Client: The target is a predicted acetyltransferase from Chloroflexota.

Target sequence: MSTAFILIPAQTDDAPFLLAVYASTRADELALVDWSAEQKQAFTSMQFDAQSRHYAAYYPEAEYFIIQQGGARIGRLIVERKPKTLLLMDIALLPEYRCQGTGTAILRDLMNEACQTHKTVVLHVESFNPARRLYERLGFRAVSENGIYLEMEWRSEEDRDER

Starting binder: MKLSELLKKKLNEEELKKAIALIEAYLEGFYKESGDPEEKKRKERVKEFAEKLIEERNPRIIKRFLLEVIYPELSPEDIEKLEKIAEEKLK

Here is the predicted structure of the unmutated complex.
Amino acid sequence: MSTAFILIPAQTDDAPFLLAVYASTRADELALVDWSAEQKQAFTSMQFDAQSRHYAAYYPEAEYFIIQQGGARIGRLIVERKPKTLLLMDIALLPEYRCQGTGTAILRDLMNEACQTHKTVVLHVESFNPARRLYERLGFRAVSENGIYLEMEWRSEEDRDER
Amino acid sequence: MKLSELLKKKLNEEELKKAIALIEAYLEGFYKESGDPEEKKRKERVKEFAEKLIEERNPRIIKRFLLEVIYPELSPEDIEKLEKIAEEKLK
Repeated sequence: MSTAFILIPAQTDDAPFLLAVYASTRADELALVDWSAEQKQAFTSMQFDAQSRHYAAYYPEAEYFIIQQGGARIGRLIVERKPKTLLLMDIALLPEYRCQGTGTAILRDLMNEACQTHKTVVLHVESFNPARRLYERLGFRAVSENGIYLEMEWRSEEDRDER
Repeated sequence: MKLSELLKKKLNEEELKKAIALIEAYLEGFYKESGDPEEKKRKERVKEFAEKLIEERNPRIIKRFLLEVIYPELSPEDIEKLEKIAEEKLK
């Protein structure tokens, strides 16, 4: 079942929203420490900056999108489109929009694009990350490991058969 | 234990000591002052939280910090150096 969404290219002034989405994915971790709200905000801002610097250095063709649904900004999507690969760098929704099938719908939309353009969808996931099971159920397979991250890929059935 | 293997695990007490040693090794060997004011401010923030995490000893947040702040900034050669410094701290 498809859930309606729109991908809007992010602009520089969207950075506060992108940070808010990032920080929301860290909230459960930070609930475990007795830090002030200001310290928690500074910590997640530091982590967001580190991720942004890493992405800029190693993924210069990355495209950043705001995920929009019903006029609301609900999350972010980061992809890098190369001739043979569609790299899913990040997909995250604000808490109130999670677990409603939207994330899976976005993933399937990317997989359809990859099928139509004869590309492999690639992602990197921490080996301990529970999202790994979702990717496996969608047909992603582990193809390599670089010590911290597991590289997973998906190819359409048509492209797999041509191997 | 290599940094990559440590990051794949839920940390027991011994592994937490190793993770903390890696943060300490970073502060000793890889934290360097910068002449650029913005880069200096960024590095001071990283150092502040590294020291806070050593004191807090929360395994999940330490692991996230290693994964998302320290590890991505280091070459494979620097990771090997970091691991050697951390091993010496544990002796």

Consultant: All structures and effects here come from computation, not experiment.

Client: Does L67I leave the binder binding better or worse than the starting design?

Consultant: Better, by prediction, so this mutant becomes the running best. In binder helix 4, leucine touches target I148 and Y149; isoleucine keeps only I148. The benefit may be indirect: binder K8 gains contact with target I148 and a hydrogen bond to the G147 backbone, while binder E56 gains one to target W35.

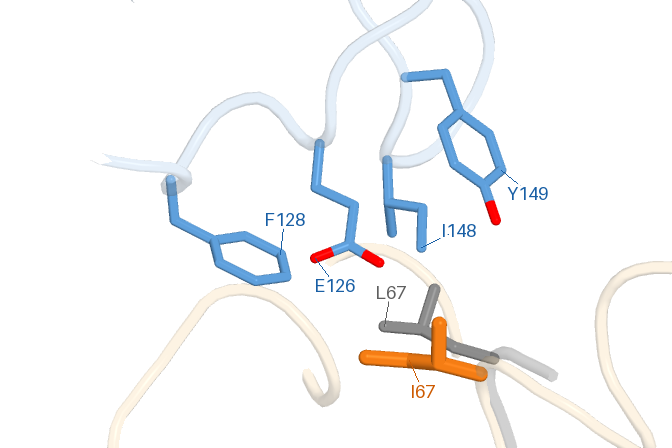
L67I beside target I148 and Y149, with the old side chain gray, the new one orange and target residues blue. Throughout, dashed lines are the polar contacts of just the one model drawn; the discussion ignores those that don't recur across predictions.

Client: After E56D, does the binder bind more or less avidly?

Consultant: Less avidly, the predictions suggest. This helix 3 residue keeps its hydrogen bond to target W35 but loses V33, probably because aspartate is one carbon shorter.

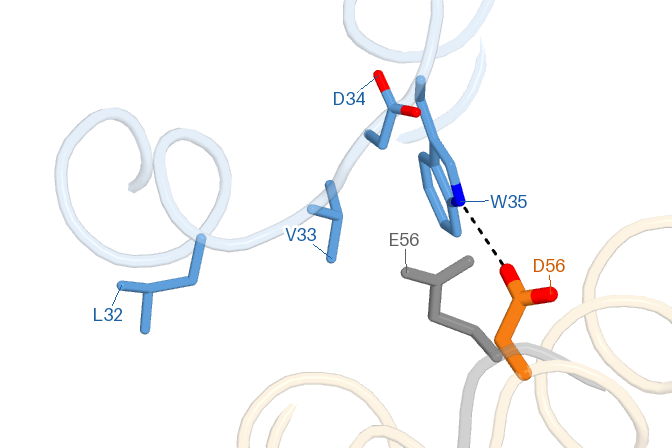
E56D near target V33 and W35.

Client: True or false: S4I/F49W/L53A/I61Y would cost some binding.

Consultant: True, with a large predicted loss and no reliable placement on the target. In the running best, binder S4 touches target G147, while binder F49, L53 and I61 gather around target W35 and F43. Enlarging two of that cluster and shrinking another may spoil its fit, though no swap is isolated.

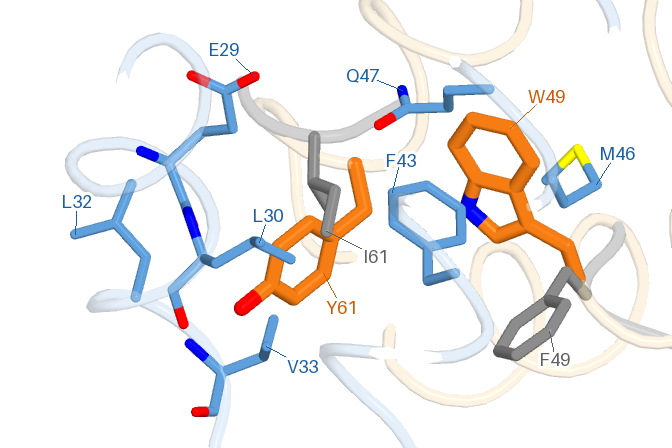
F49W and I61Y laid onto the earlier pose, near target V33, F43 and M46.

Client: Is R60M expected to increase affinity?

Consultant: No; a decrease is expected. In helix 4, methionine meets target E29 and L32 just as arginine does. Elsewhere, despite some gains, binder E56 loses target V33 and binder Y71 loses its hydrogen bond to the target's I148 backbone. Those losses, or removing positive charge near E29, may be responsible.

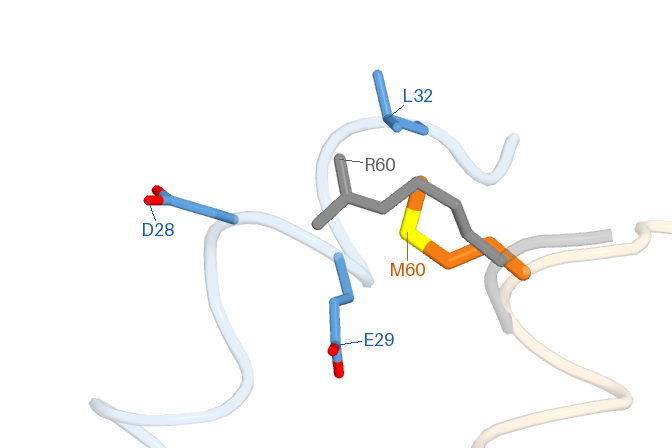
R60M beside target E29 and L32.

Client: Briefly, what is the expected effect of K52L/L53A/I67L/V69L?

Consultant: It is expected to diminish binding greatly. Binder positions 52 and 69 keep their partners, but A53 loses target F43 and only grazes W35, and restored L67 trades target I148 for Y149. Binder R64 also loses its salt bridge to target E126. Thinner hydrophobic packing plausibly contributes.

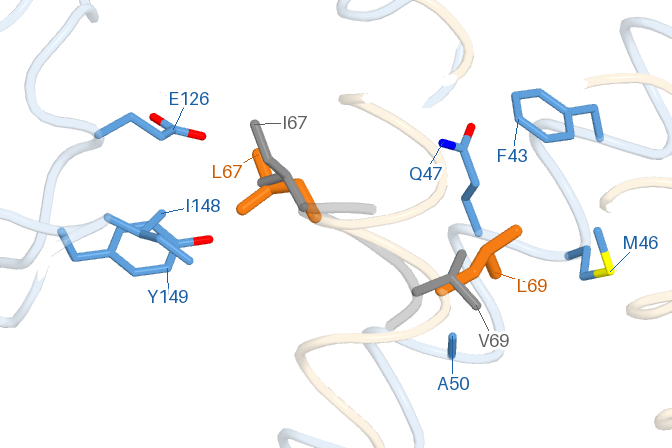
V69L and I67L with target M46, Q47, I148 and Y149.

Client: Does L7N/K8L/L53E/F65R leave binding better or worse than the running best?

Consultant: Far worse, by prediction, and no dependable complex emerges. The swaps remove binder K8's charge, which pairs with target E145, and put polar groups where binder L7, L53 and F65 cover target I148, W35, F43 and M46. Burying such groups without partners is generally costly.

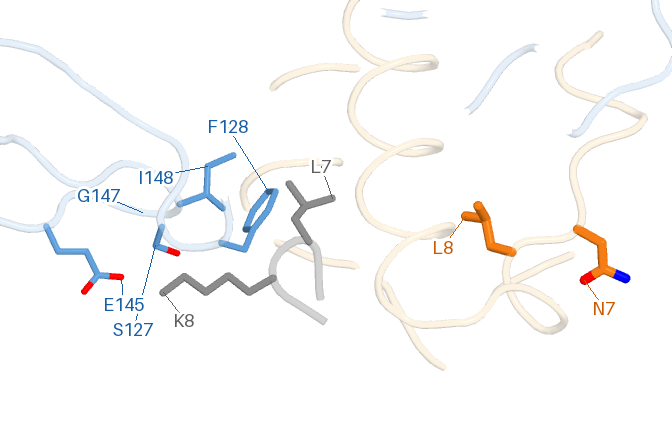
K8L and L7N laid onto the earlier pose, near target E145, G147 and I148.

Client: After P72Q, is binding more or less avid?

Consultant: Less avid, as modelled. In helix 4, glutamine retains proline's contact with target H54 and adds hydrogen bonds to H54 and Y149. However, binder E56 loses its bond to target W35, and binder V69 loses target Q47. New hydrogen bonds need not outweigh losses elsewhere.

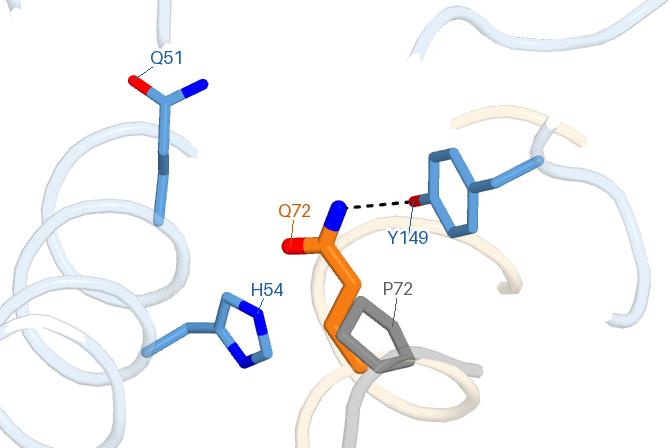
P72Q near target H54 and Y149.

Client: True or false: R42H/R60L/V69S/Y71K would cost some binding.

Consultant: True, the computed loss is large. Binder H42 reaches more of the target helix around R53, but binder L60 loses target L32, the serine only skims target M46, Q47 and A50, and the lysine gives up tyrosine's hold on target I148 and Y149. Lost packing probably outweighs any gain.

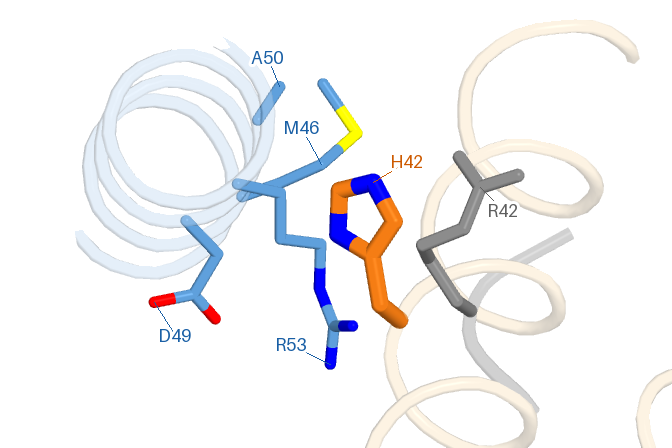
R42H with target M46, D49, A50 and R53.

Client: Is E39N/K52P/N58L/Y71R expected to increase affinity?

Consultant: No; a large decrease is expected, with no trustworthy binding arrangement. Binder E39 and N58 hardly engage the target beforehand, whereas binder K52 rests on target W35, and binder Y71 on target I148 and Y149. Proline may distort helix 3, and arginine may replace the aromatic ring poorly.

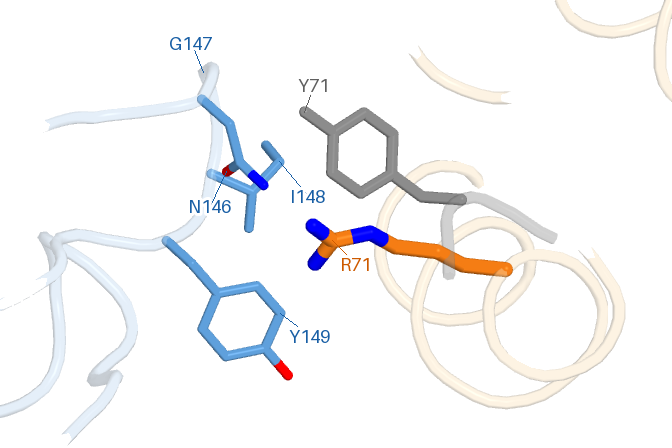
Y71R near target I148 and Y149.

Client: In short, what should R45W do to binding?

Consultant: It is expected to diminish it sharply. In helix 3, arginine only brushes target M46, while tryptophan settles against A42. Yet binder Y71 loses its contacts with target I148 and Y149, suggesting that added bulk here unsettles another part of the interface.

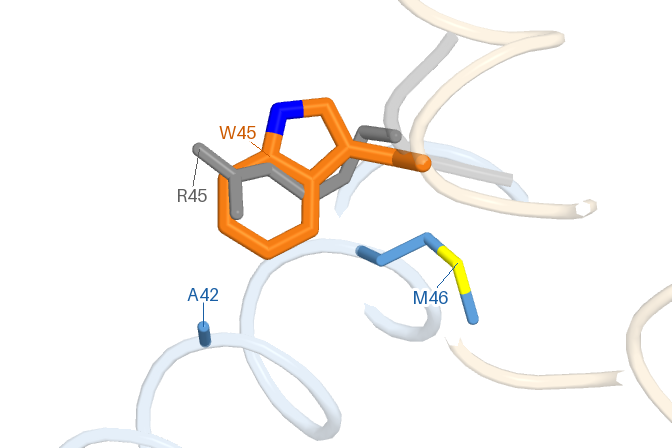
R45W beside target A42 and M46.

Client: Tell me whether R42T/I61F/V69R/E73L binds better or worse than the running best.

Consultant: Far worse in the predictions, and the binder shifts. Its position 61 leaves target V33, W35 and F43 for D28, E29 and L32. Binder T42 trades target R53 for M46, which binder R69 loses; position 73 still lacks a steady partner. The larger side chains at 61 and 69 may not fit the original arrangement.

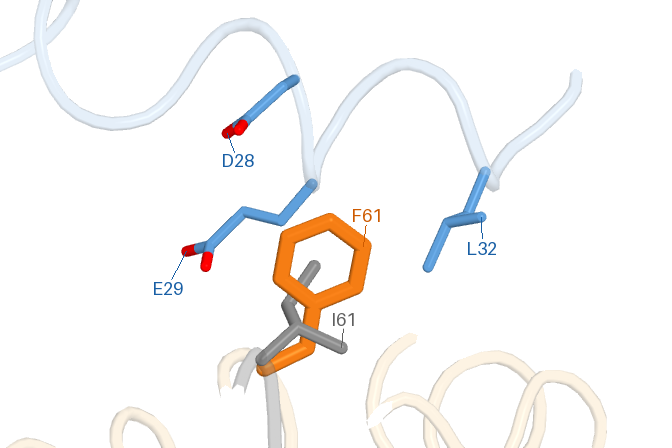
I61F near target D28, E29 and L32, with the old binder laid onto the new pose.

Client: After L7I/K52I/R60A/E73K, does the binder hold on more or less avidly?

Consultant: Much less avidly, as modelled. Binder I7 adds target F128, but binder I52, A60 and K73 make only glancing contact with target W35, L32 and Y58, respectively. Binder K8 also loses its hold on target G147 and I148. These scattered losses may add up.

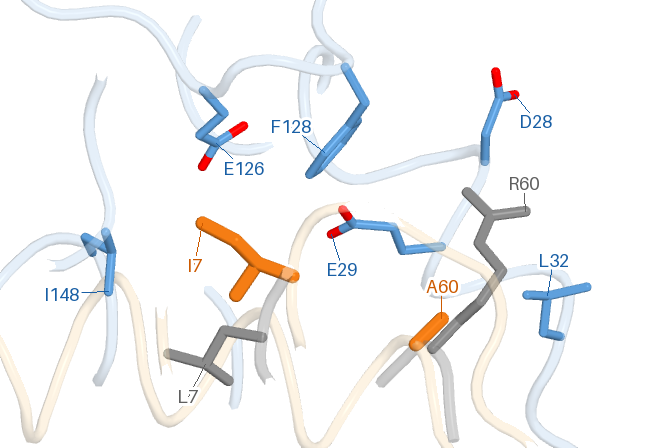
L7I and R60A with target E29, L32, F128 and I148.

Client: True or false: R42F would cost some binding.

Consultant: False; it gains predicted binding and joins L67I in the running best. In helix 3, arginine sits near target R53, another positive charge. Phenylalanine lies against target D49, A50 and R53, and binder R45 gains a salt bridge to D49. Less repulsion and broader packing probably help. Histidine and threonine here came with other swaps, so their own effects are unknown.

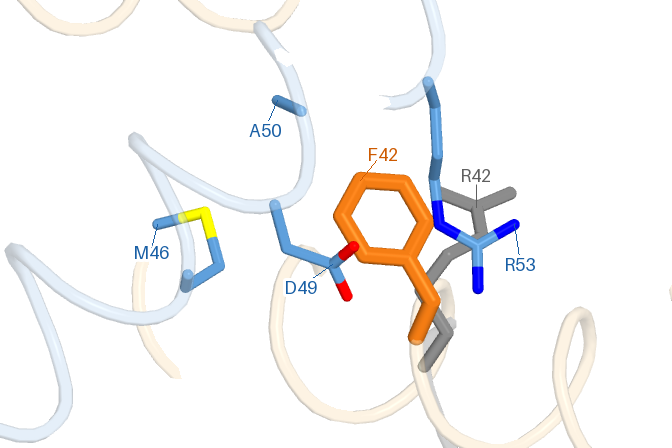
R42F beside target D49, A50 and R53.

Client: Is K8A/F49L/N58F/R60I expected to increase affinity?

Consultant: No; a steep decrease is expected. Binder A8 loses the salt bridge to target E145, and helix 1 loses contacts with target G147 and I148. Binder L49 keeps target F43 and M46 but drops W35 and A42. Binder F58 reaches target D34 and W35, and binder I60 trades target L32 for E29, apparently without compensating.

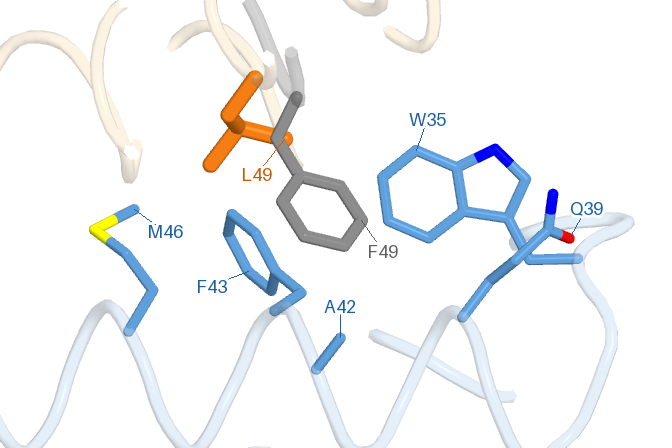
F49L with target W35, A42, F43 and M46.

Client: For my report, what is the expected effect of R45S/N58Q/R60E/I61V?

Consultant: It is expected to enhance binding, so these swaps are kept. Binder S45 retains target M46 but loses the D49 salt bridge. In the binder's loop, Q58 adds target L32 to V33, while binder E60 stays on L32. Binder V61 keeps target F43 and exchanges V33 and W35 for E29, and binder E56 now also leans on W35. A better fit along this target loop may help, but no single swap can be credited.

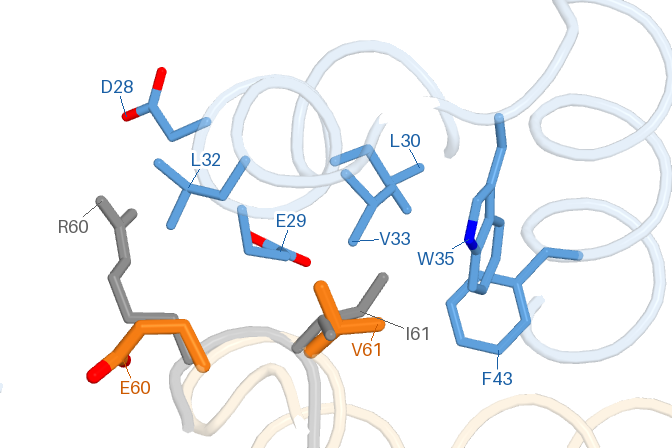
I61V and R60E near target E29, L32, V33 and F43.

Client: Which design is best overall?

Consultant: The mutant carrying R42F/R45S/N58Q/R60E/I61V/L67I, predicted to bind far better than the start, with a confidently modelled interface: MKLSELLKKKLNEEELKKAIALIEAYLEGFYKESGDPEEKKFKESVKEFAEKLIEERQPEVIKRFLIEVIYPELSPEDIEKLEKIAEEKLK

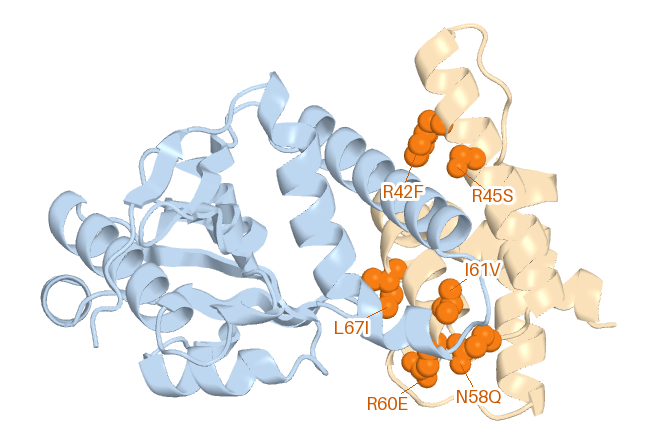
The final complex, with the target pale blue, the binder pale orange and side chains that differ from the start as orange spheres.

Client: What does this target want from a binder?

Consultant: The predictions favor hydrophobic cover for target W35, F43 and M46, supplied by binder F49, L53, V61, F65 and V69. A second patch around target I148 takes binder L7, branched I67 and aromatic Y71. Beside target R53, phenylalanine is preferred to arginine at binder position 42.

Polar contacts border these patches: binder K8 pairs with target E145, binder R64 with target E126, and binder E68 with target R26. Binder position 56 favors glutamate, long enough to reach both target V33 and W35.

The predictions disfavor E56D, R60M, P72Q and especially R45W individually. With less certainty, because the swaps came in groups, they also argue against shrinking or charging binder L53, charging F65, placing aromatics at 61, or giving up K8, F49 or Y71.